# Fitting a minibinder to the loops of a ferredoxin

A protein surface made mostly of loops poses an awkward chemical problem. Exposed backbone groups, charged side chains and hydrophobic patches lie close together, and a binder that covers them must make up for the water it displaces. The site considered here is such a surface, on a (2Fe-2S) ferredoxin from Alteromonadaceae.

Target sequence: MIVDSKQPQVCVNKDARFTFEGEDNLLIAMEKQNIDVHYHCREGFCGACRTKICKGKVEYVIDPLAFIDDDEVLVCCCIPVGDVELQTY

The starting design is a helical minibinder of 67 residues: PSPRMRRRIRRRIRRIRRVFIMARELIAYLEAQGPGISRQNRPDLINLYLVLARLQIELPILEAMLQ

Co-folded model of the target and the binder:
């Protein structure tokens, strides 16, 4: 029986790879993996957690207020939809 | 506006007011670093001023929608 049901895979900086296990957001998931992420507010207004998304998509659980480019996400405000590849600044 | 829309507007107003408080505190913290502010923190400071400016325009519009 083939069941293609898996949790999102997150790759950070082309070296750290982990499974998203339903954390409240990507920032929390990255912190669990001891990935150093810049942040201040965790509420989407300051923009410090801005991260480049190279592949994949996210869903925002807190609407971003900070200004972000088309290829960026606020990791403190979102969860992955399927597999994602991220690059920290 | 509908009751559902009014609830959404009130929630956004509360968030904006909270952000005004928190953003001003964060700006004060970052500005206290003076010329030694890090390369990562300087763009954050600029973003905070831009966000506050946009929200200062948005807040009275939302409040008027509830009148």
């Amino acid at each position: 029986m083939i069941v293609d049901s898996k949790q999102p895979q997150v790759c950070v900086n082309k070296d750290a790879r982990f499974t998203f296990e339903g954390e409240d957001n990507l920032l929390i998931a990255m912190e669990k993996q001891n990935i150093d992420v810049h942040y201040h507010c965790r509420e989407g207004f300051c923009g410090a957690c801005r991260t480049k998304i190279c592949k994949g998509k996210v869903e925002y659980v807190i609407d971003p207020l900070a200004f972000i480019d088309d290829d960026e996400v606020l990791v403190c405000c979102c969860i992955p939809v399927g597999d994602v590849e991220l690059q920290t600044y | 506006p509908s009751p559902r829309m009014r609830r959404r507007i009130r929630r956004r107003i509360r968030r904006i007011r909270r952000v005004f408080i928190m953003a001003r505190e964060l700006i004060a913290y970052l500005e206290a670093q003076g010329p030694g502010i890090s390369r990562q923190n300087r763009p954050d400071l600029i973003n905070l001023y831009l966000v506050l400016a946009r929200l200062q325009i948005e807040l009275p519009i939302l409040e008027a929608m509830l009148q």

All structures, and all verdicts on how a change affects binding, come from computation rather than measurement. Each candidate makes one or more replacements in the template, meaning the best design so far.

At the start, binder helix 1 lies against target H40, E43, F45 and L65. Helix 2 runs from target H38 and H40, past C46, to L65 and F67.

## Candidate 1

D44->Q/N47->W/L48->Y is predicted to impair binding severely. In the template's helix 2, D44 hydrogen-bonds to target H38 and H40, and L48 rests on target F45 and C46. Between them, N47 hydrogen-bonds to target R50 and the backbone of F45, C46 and F67. The candidate cannot be placed reliably on the target, so crowding by the larger side chains is only a plausible explanation.

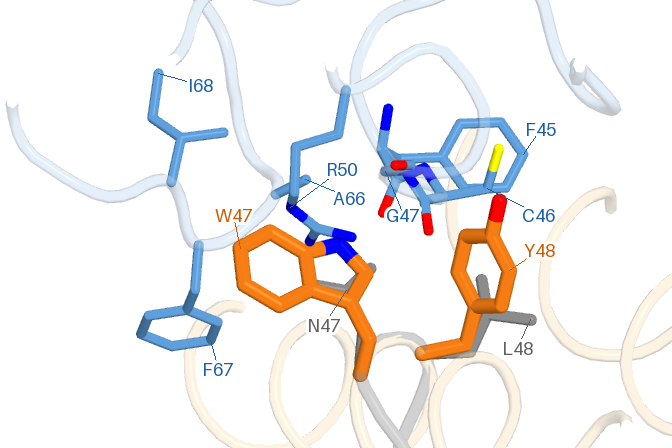
N47->W/L48->Y laid onto the template's pose near target F45, C46 and F67, with old side chains gray, new ones orange and target residues blue. Each close-up shows one of several predicted models, with close polar atoms joined by dashes; the text counts only contacts that most of the models share.

## Candidate 2

With N47->K alone, the design is less likely to bind, by the model. Lysine gives up asparagine's hydrogen bonds and puts a positive charge beside target R50. Binder Q40 and N41 also lose their contacts with the target histidines. A neutral amide, able to both donate and accept hydrogen bonds, appears better suited to this exposed backbone.

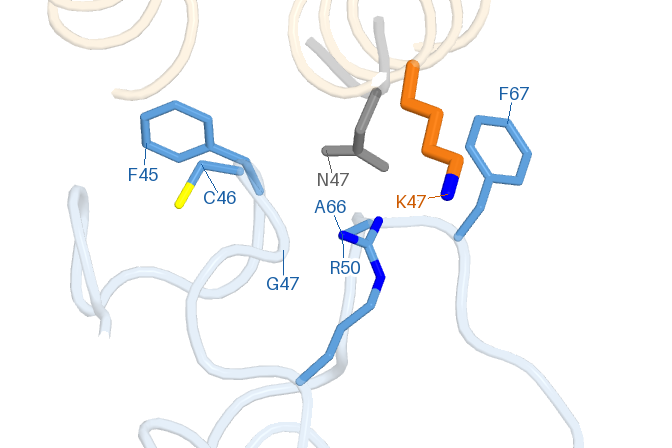
N47->K among target F45, C46, R50 and F67.

## Candidate 3

P43->R is predicted to improve binding. The proline in helix 2 has no lasting contact with the target, whereas arginine forms salt bridges with target D69 and E72. It also lies against target R50, but the acidic partners seem to outweigh that repulsion. Binder D44 gains a salt bridge to target R50 as well, and this candidate becomes the template.

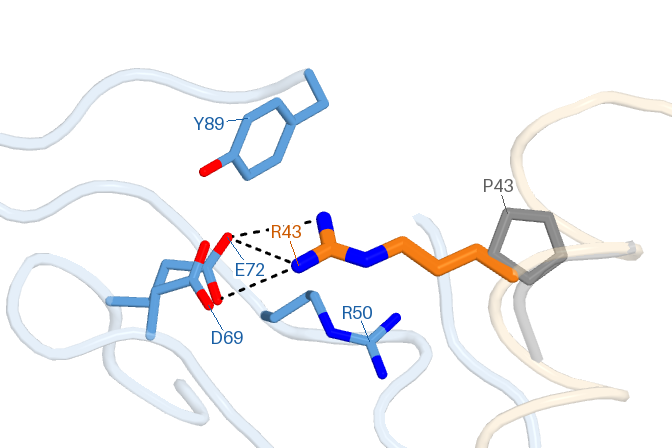
P43->R with target R50, D69 and E72.

## Candidate 4

The model finds N41->Q/R43->E/N47->E far less likely to bind. The replacements remove N41, which hydrogen-bonds to target H38 and H40, along with the salt-bridging R43 and the backbone-binding N47. No dependable complex emerges. Glutamate at binder position 43 could repel target D69 and E72, but its effect cannot be separated from the others.

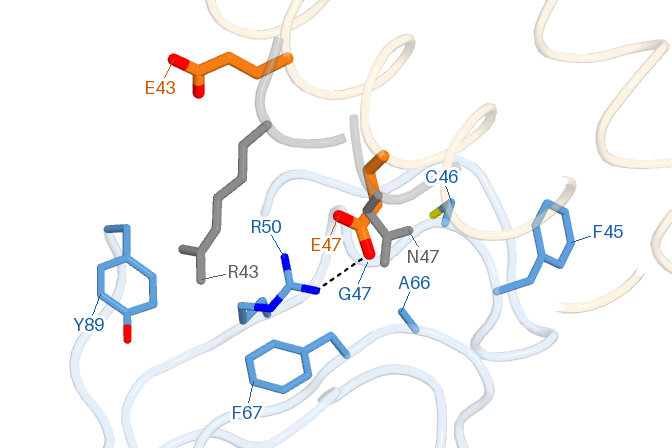
R43->E/N47->E near target F45, C46, R50 and F67.

## Candidate 5

L30->A weakens predicted binding. Leucine, on helix 1, only grazes target H40, and alanine makes no stable contact. Nearby, binder L26 shifts from target C46 to F45, while binder Q40 and N41 let go of target H38. The leucine may therefore matter by supporting its neighbors, and it stays.

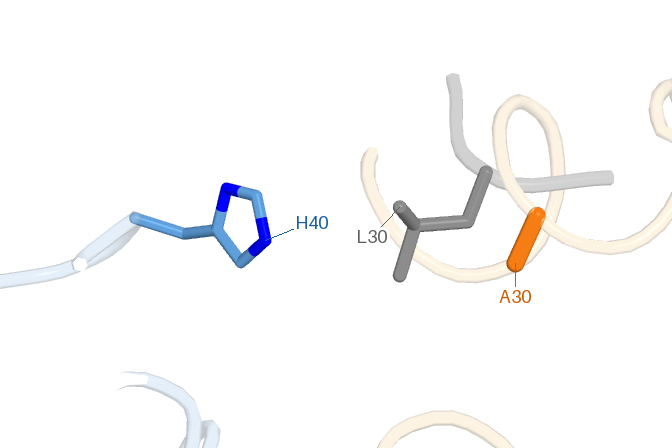
L30->A beside target H40.

## Candidate 6

M22->R/D44->V makes binding more likely, by the model. On helix 1, methionine simply lies against target E43 and F45. Arginine keeps the F45 contact, forms a salt bridge with E43 and hydrogen-bonds to the backbone of target C41.

On helix 2, valine gives up aspartate's hydrogen bonds and salt bridge, and nestles against target H40, C46 and A48. Binder Q40 takes over from N41 in bonding to target H38. Charge pairing, nonpolar packing or both could explain the gain, and both replacements enter the template.

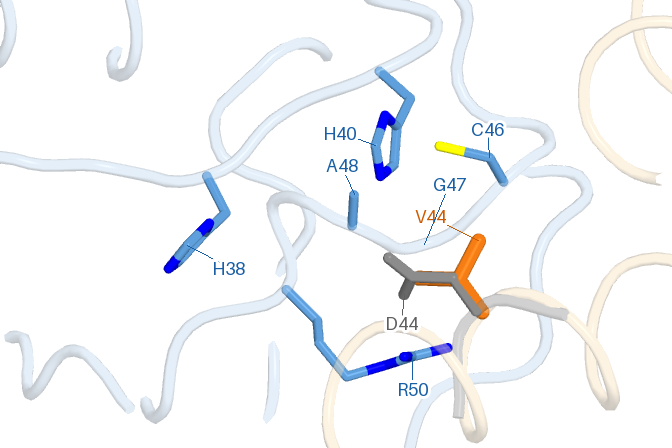
D44->V among target H38, H40, C46 and A48.

## Candidate 7

L50->R leaves predicted binding about the same. Either side chain reaches from helix 2 to target F67, presumably because arginine's hydrocarbon stem can stand in for leucine against the ring. The template keeps leucine.

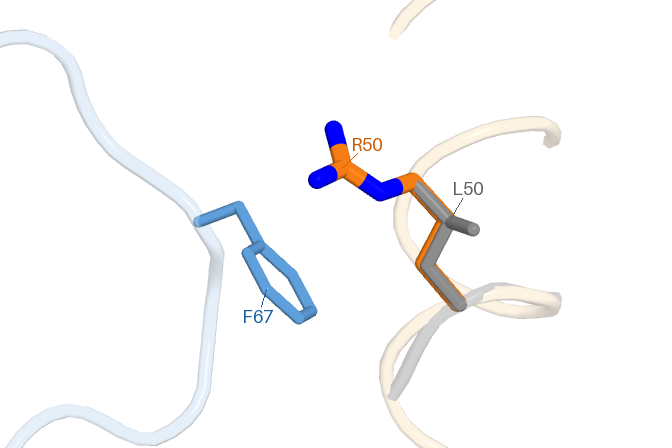
L50->R beside target F67.

## Candidate 8

Together, L26->M/Q40->F/L50->R are predicted to impair binding. Methionine adds target F45 to leucine's contacts with H40 and C46, and binder position 50 still meets target F67. Phenylalanine touches target H38 and A48 but cannot make glutamine's hydrogen bond to H38. Binder N41 and V44 also lose hold of target H40. These losses around the histidines may explain the decline.

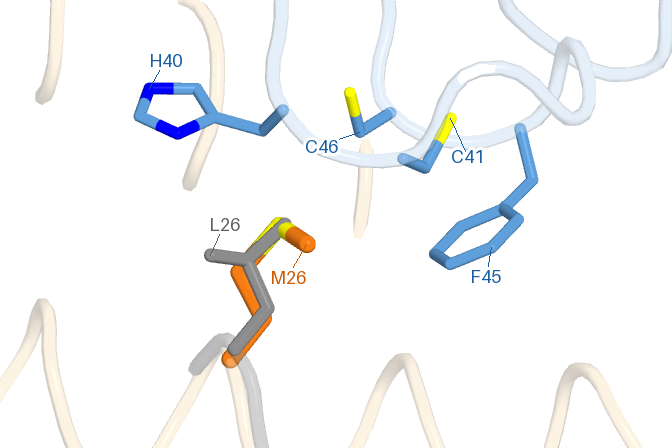
L26->M with target H40, C41, F45 and C46.

## Candidate 9

For L30->F/V44->I, the model sees little change in binding. Phenylalanine sits more fully against target H40 than leucine does, while isoleucine keeps valine's contacts with target C46 and A48 but loses H40. Binder Q40 also parts from target H38. Gains and losses may cancel, and neither replacement is kept.

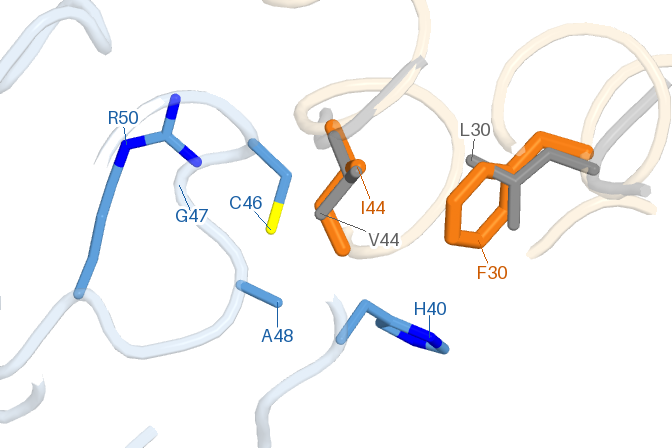
L30->F/V44->I near target H40, C46 and A48.

## Candidate 10

Binding is predicted to improve with L26->M/L30->Y/L50->R. Methionine extends leucine's coverage of target H40 and C46 to C41 and F45. Tyrosine turns a glancing contact with target H40 into packing and a hydrogen bond, and binder Y29 joins it there. Binder position 50 stays on target F67, although N41, V44 and V51 each shed some contact.

Candidate 8 shares the methionine and arginine, so the difference lies in adding Y30, retaining Q40, or both. All three replacements are carried forward.

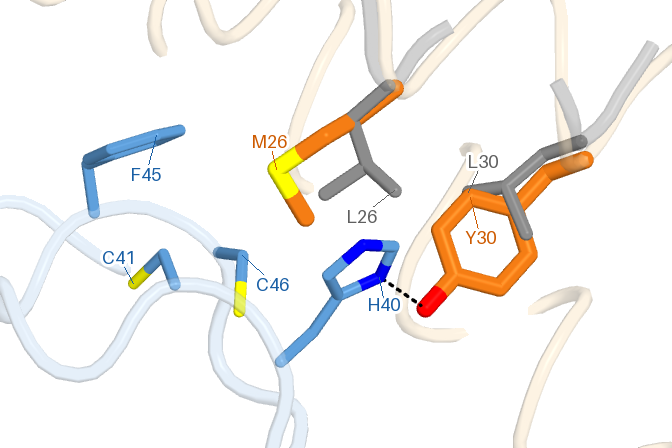
L26->M/L30->Y with target H40, C41, F45 and C46.

## Candidate 11

R18->L/R54->M is less likely to bind, according to the model. On helix 1, leucine forfeits the salt bridge from R18 to target E43 and finds no steady partner. On helix 2, methionine preserves the packing of R54 against target F67 but loses its hydrogen bond to the L65 backbone. Either lost polar interaction could account for the result.

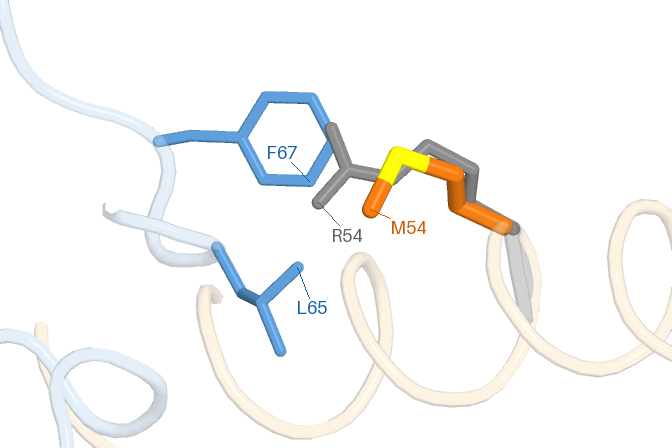
R54->M beside target L65 and F67.

## Candidate 12

R18->K/R22->F/N47->M sharply impairs predicted binding. Lysine, though still positive, does not maintain the salt bridge to target E43. Phenylalanine touches target C41, E43 and F45 without the salt bridge or backbone hydrogen bond of R22. Methionine likewise touches target C46, A66 and F67 without the backbone bonds of N47, and binder R43 loses its salt bridges too. Packing seems a poor substitute for these polar interactions.

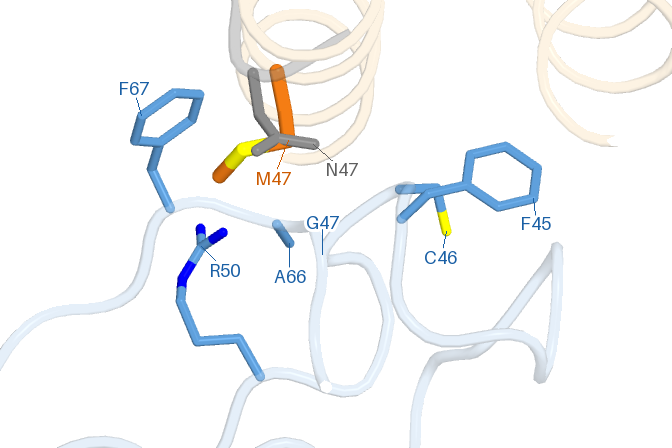
N47->M among target F45, C46, A66 and F67.

## Candidate 13

By the model, A23->G/R39->P/Q40->H is more likely to bind. Histidine trades glutamine's hydrogen bond to target H38 for packing against H38 and A48, plus a hydrogen bond to the A48 backbone. Glycine on helix 1 retains only a trace of alanine's contact with target F45, and binder position 39 has no steady target contact before or after. Binder V51 regains target L65.

The histidine offers the most visible explanation, but the other replacements could adjust how the helices sit. All three join the template.

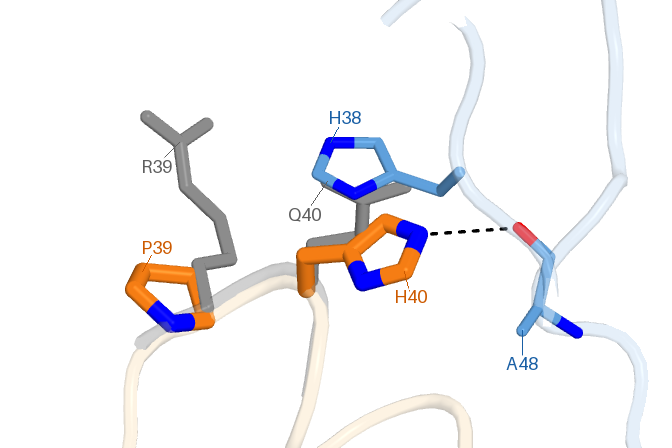
R39->P/Q40->H near target H38 and A48.

## Candidate 14

V19->Q/V44->W/R54->M brings a large drop in predicted binding. In the template, V19 rests on target F45, V44 fits against target C46 and A48, and R54 bonds to the target L65 backbone. The candidate has no trustworthy bound arrangement to inspect. A polar group beside F45, an oversized ring at position 44 and the loss of arginine are all possible causes.

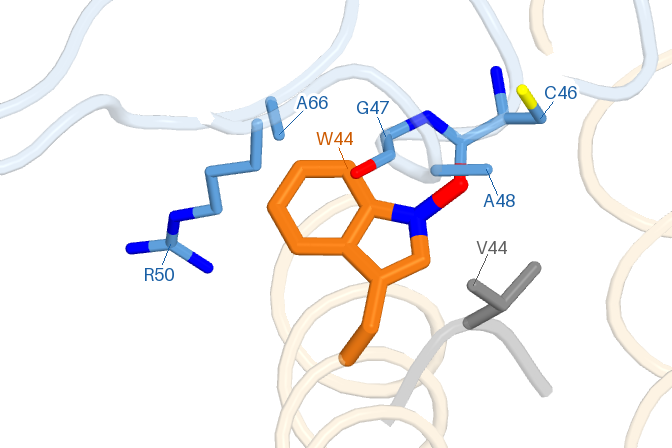
V44->W with target C46, G47 and A48.

## Candidate 15

N47->D/R50->A is predicted to impair binding greatly. Aspartate forms a salt bridge with target R50 but loses asparagine's backbone hydrogen bonds, probably because it has a similar shape without the donor group. Alanine no longer reaches target F67, and binder V51 and R54 lose that ring as well. The new charge pair apparently cannot cover these losses.

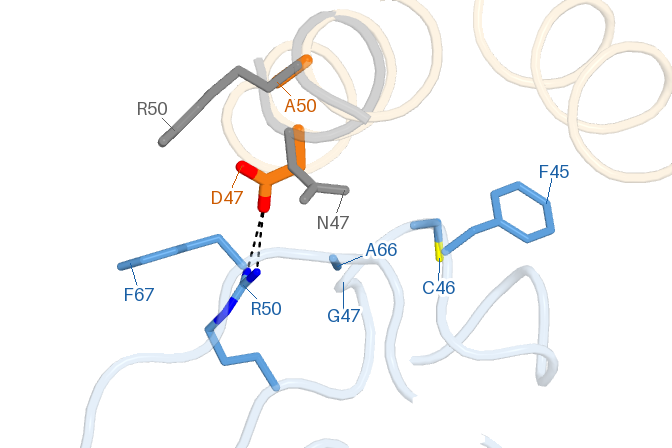
Binder N47->D/R50->A near target F45, C46, R50 and F67.

## Candidate 16

With R15->W/H40->Y, modelled binding becomes much less likely. Tyrosine keeps the binder histidine's contacts and adds target R50 and Y89. Tryptophan, on helix 1, still touches target L65 and hydrogen-bonds to E43, but lacks arginine's bonds to the backbone of E43 and D63. Binder N47 also separates from target R50, and binder R22 stops packing against target E43. The lost interactions may matter more than the added aromatic surface.

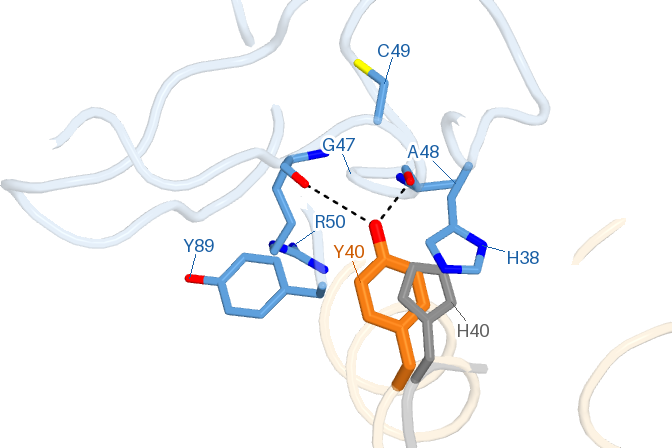
Binder H40->Y among target H38, A48, R50 and Y89.

## Candidate 17

Predicted binding falls steeply with R12->E/V19->F/R22->W. Along the template's helix 1, R12 brushes target L65, V19 meets target F45, and R22 bonds to target C41 and E43. The model cannot settle on a complex, so the new contacts are unknown. Bulky rings might crowd F45, and the loss of positive charge might weaken attraction to the target's acidic residues.

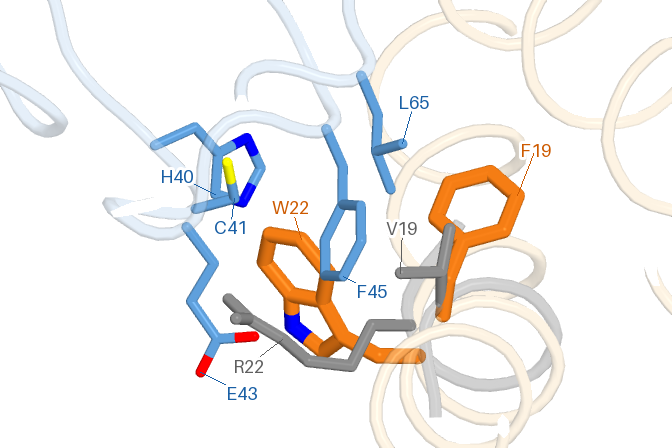
V19->F/R22->W near target C41, E43, F45 and L65.

## Candidate 18

V44->I/L48->F/R50->V is far less likely to bind, by the model. Isoleucine keeps target A48 but loses C46, while phenylalanine meets target F45 and C46 just as leucine does. Valine falls short of target F67, and binder V51 and R54 again lose the ring. The echo of candidate 15 suggests that position 50 needs reach, though neither candidate tests this in isolation.

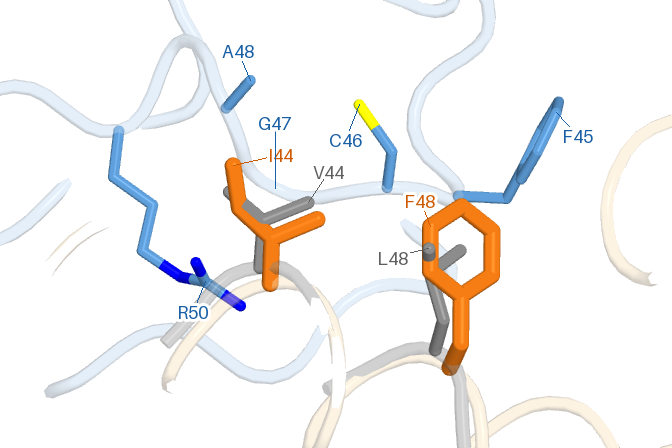
V44->I/L48->F with target F45, C46 and A48.

## Candidate 19

R50->L is predicted to preserve binding at about the same level. Leucine lies against target F67 as arginine does. This mirrors candidate 7 and suggests that the charge at binder position 50 contributes little. The template retains arginine.

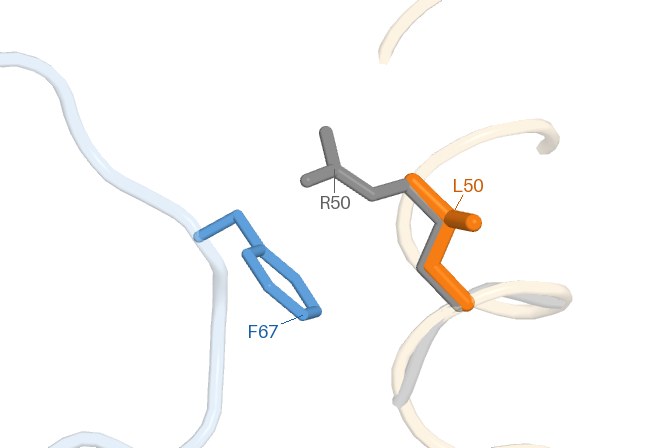
Binder R50->L beside target F67.

## The resulting design

The best design overall is candidate 13, which is predicted to bind far better than the start. It carries M22->R/A23->G/L26->M/L30->Y/R39->P/Q40->H/P43->R/D44->V/L50->R.

Final sequence: PSPRMRRRIRRRIRRIRRVFIRGREMIAYYEAQGPGISPHNRRVLINLYRVLARLQIELPILEAMLQ

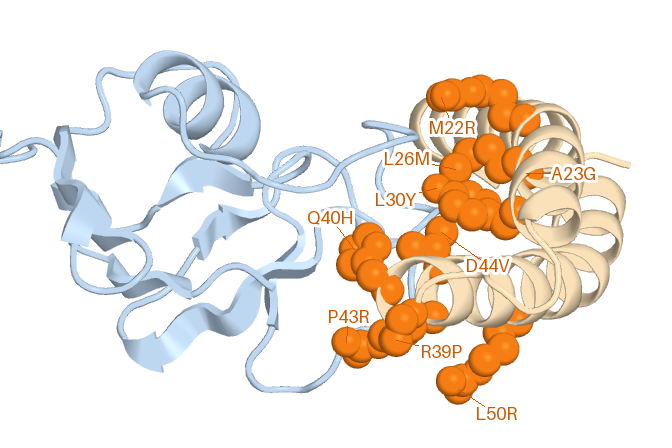
The whole final complex, with the target pale blue, the binder pale orange and side chains that differ from the start as orange spheres.

## What this target wants from a binder

The predictions favor hydrogen bonds to the target's exposed loop backbone, supplied by binder R15, R22, H40, N47 and R54. Asparagine at position 47 has the clearest support, since every candidate that replaces it fares worse. They also favor arginine facing acidic residues, with binder R18 and R22 at target E43, and binder R43 at target D69 and E72. Of the improvements, only P43->R is shown on its own.

Among these polar anchors, the model prefers nonpolar side chains of moderate size: binder V19, M26, V44 and L48 around target F45, C46 and A48, and binder V51 and L55 at target L65. Binder Y29 and Y30 cover target H40, with Y30 adding a hydrogen bond. Binder position 50 can be leucine or arginine, both of which reach target F67.

The predictions argue against charge at binder position 47, alanine at 30, and exchanging the bonding arginines for hydrophobic residues. Large rings at 19, 44 or 48 and short side chains at 50 also look unfavorable, although that evidence comes only from combined replacements.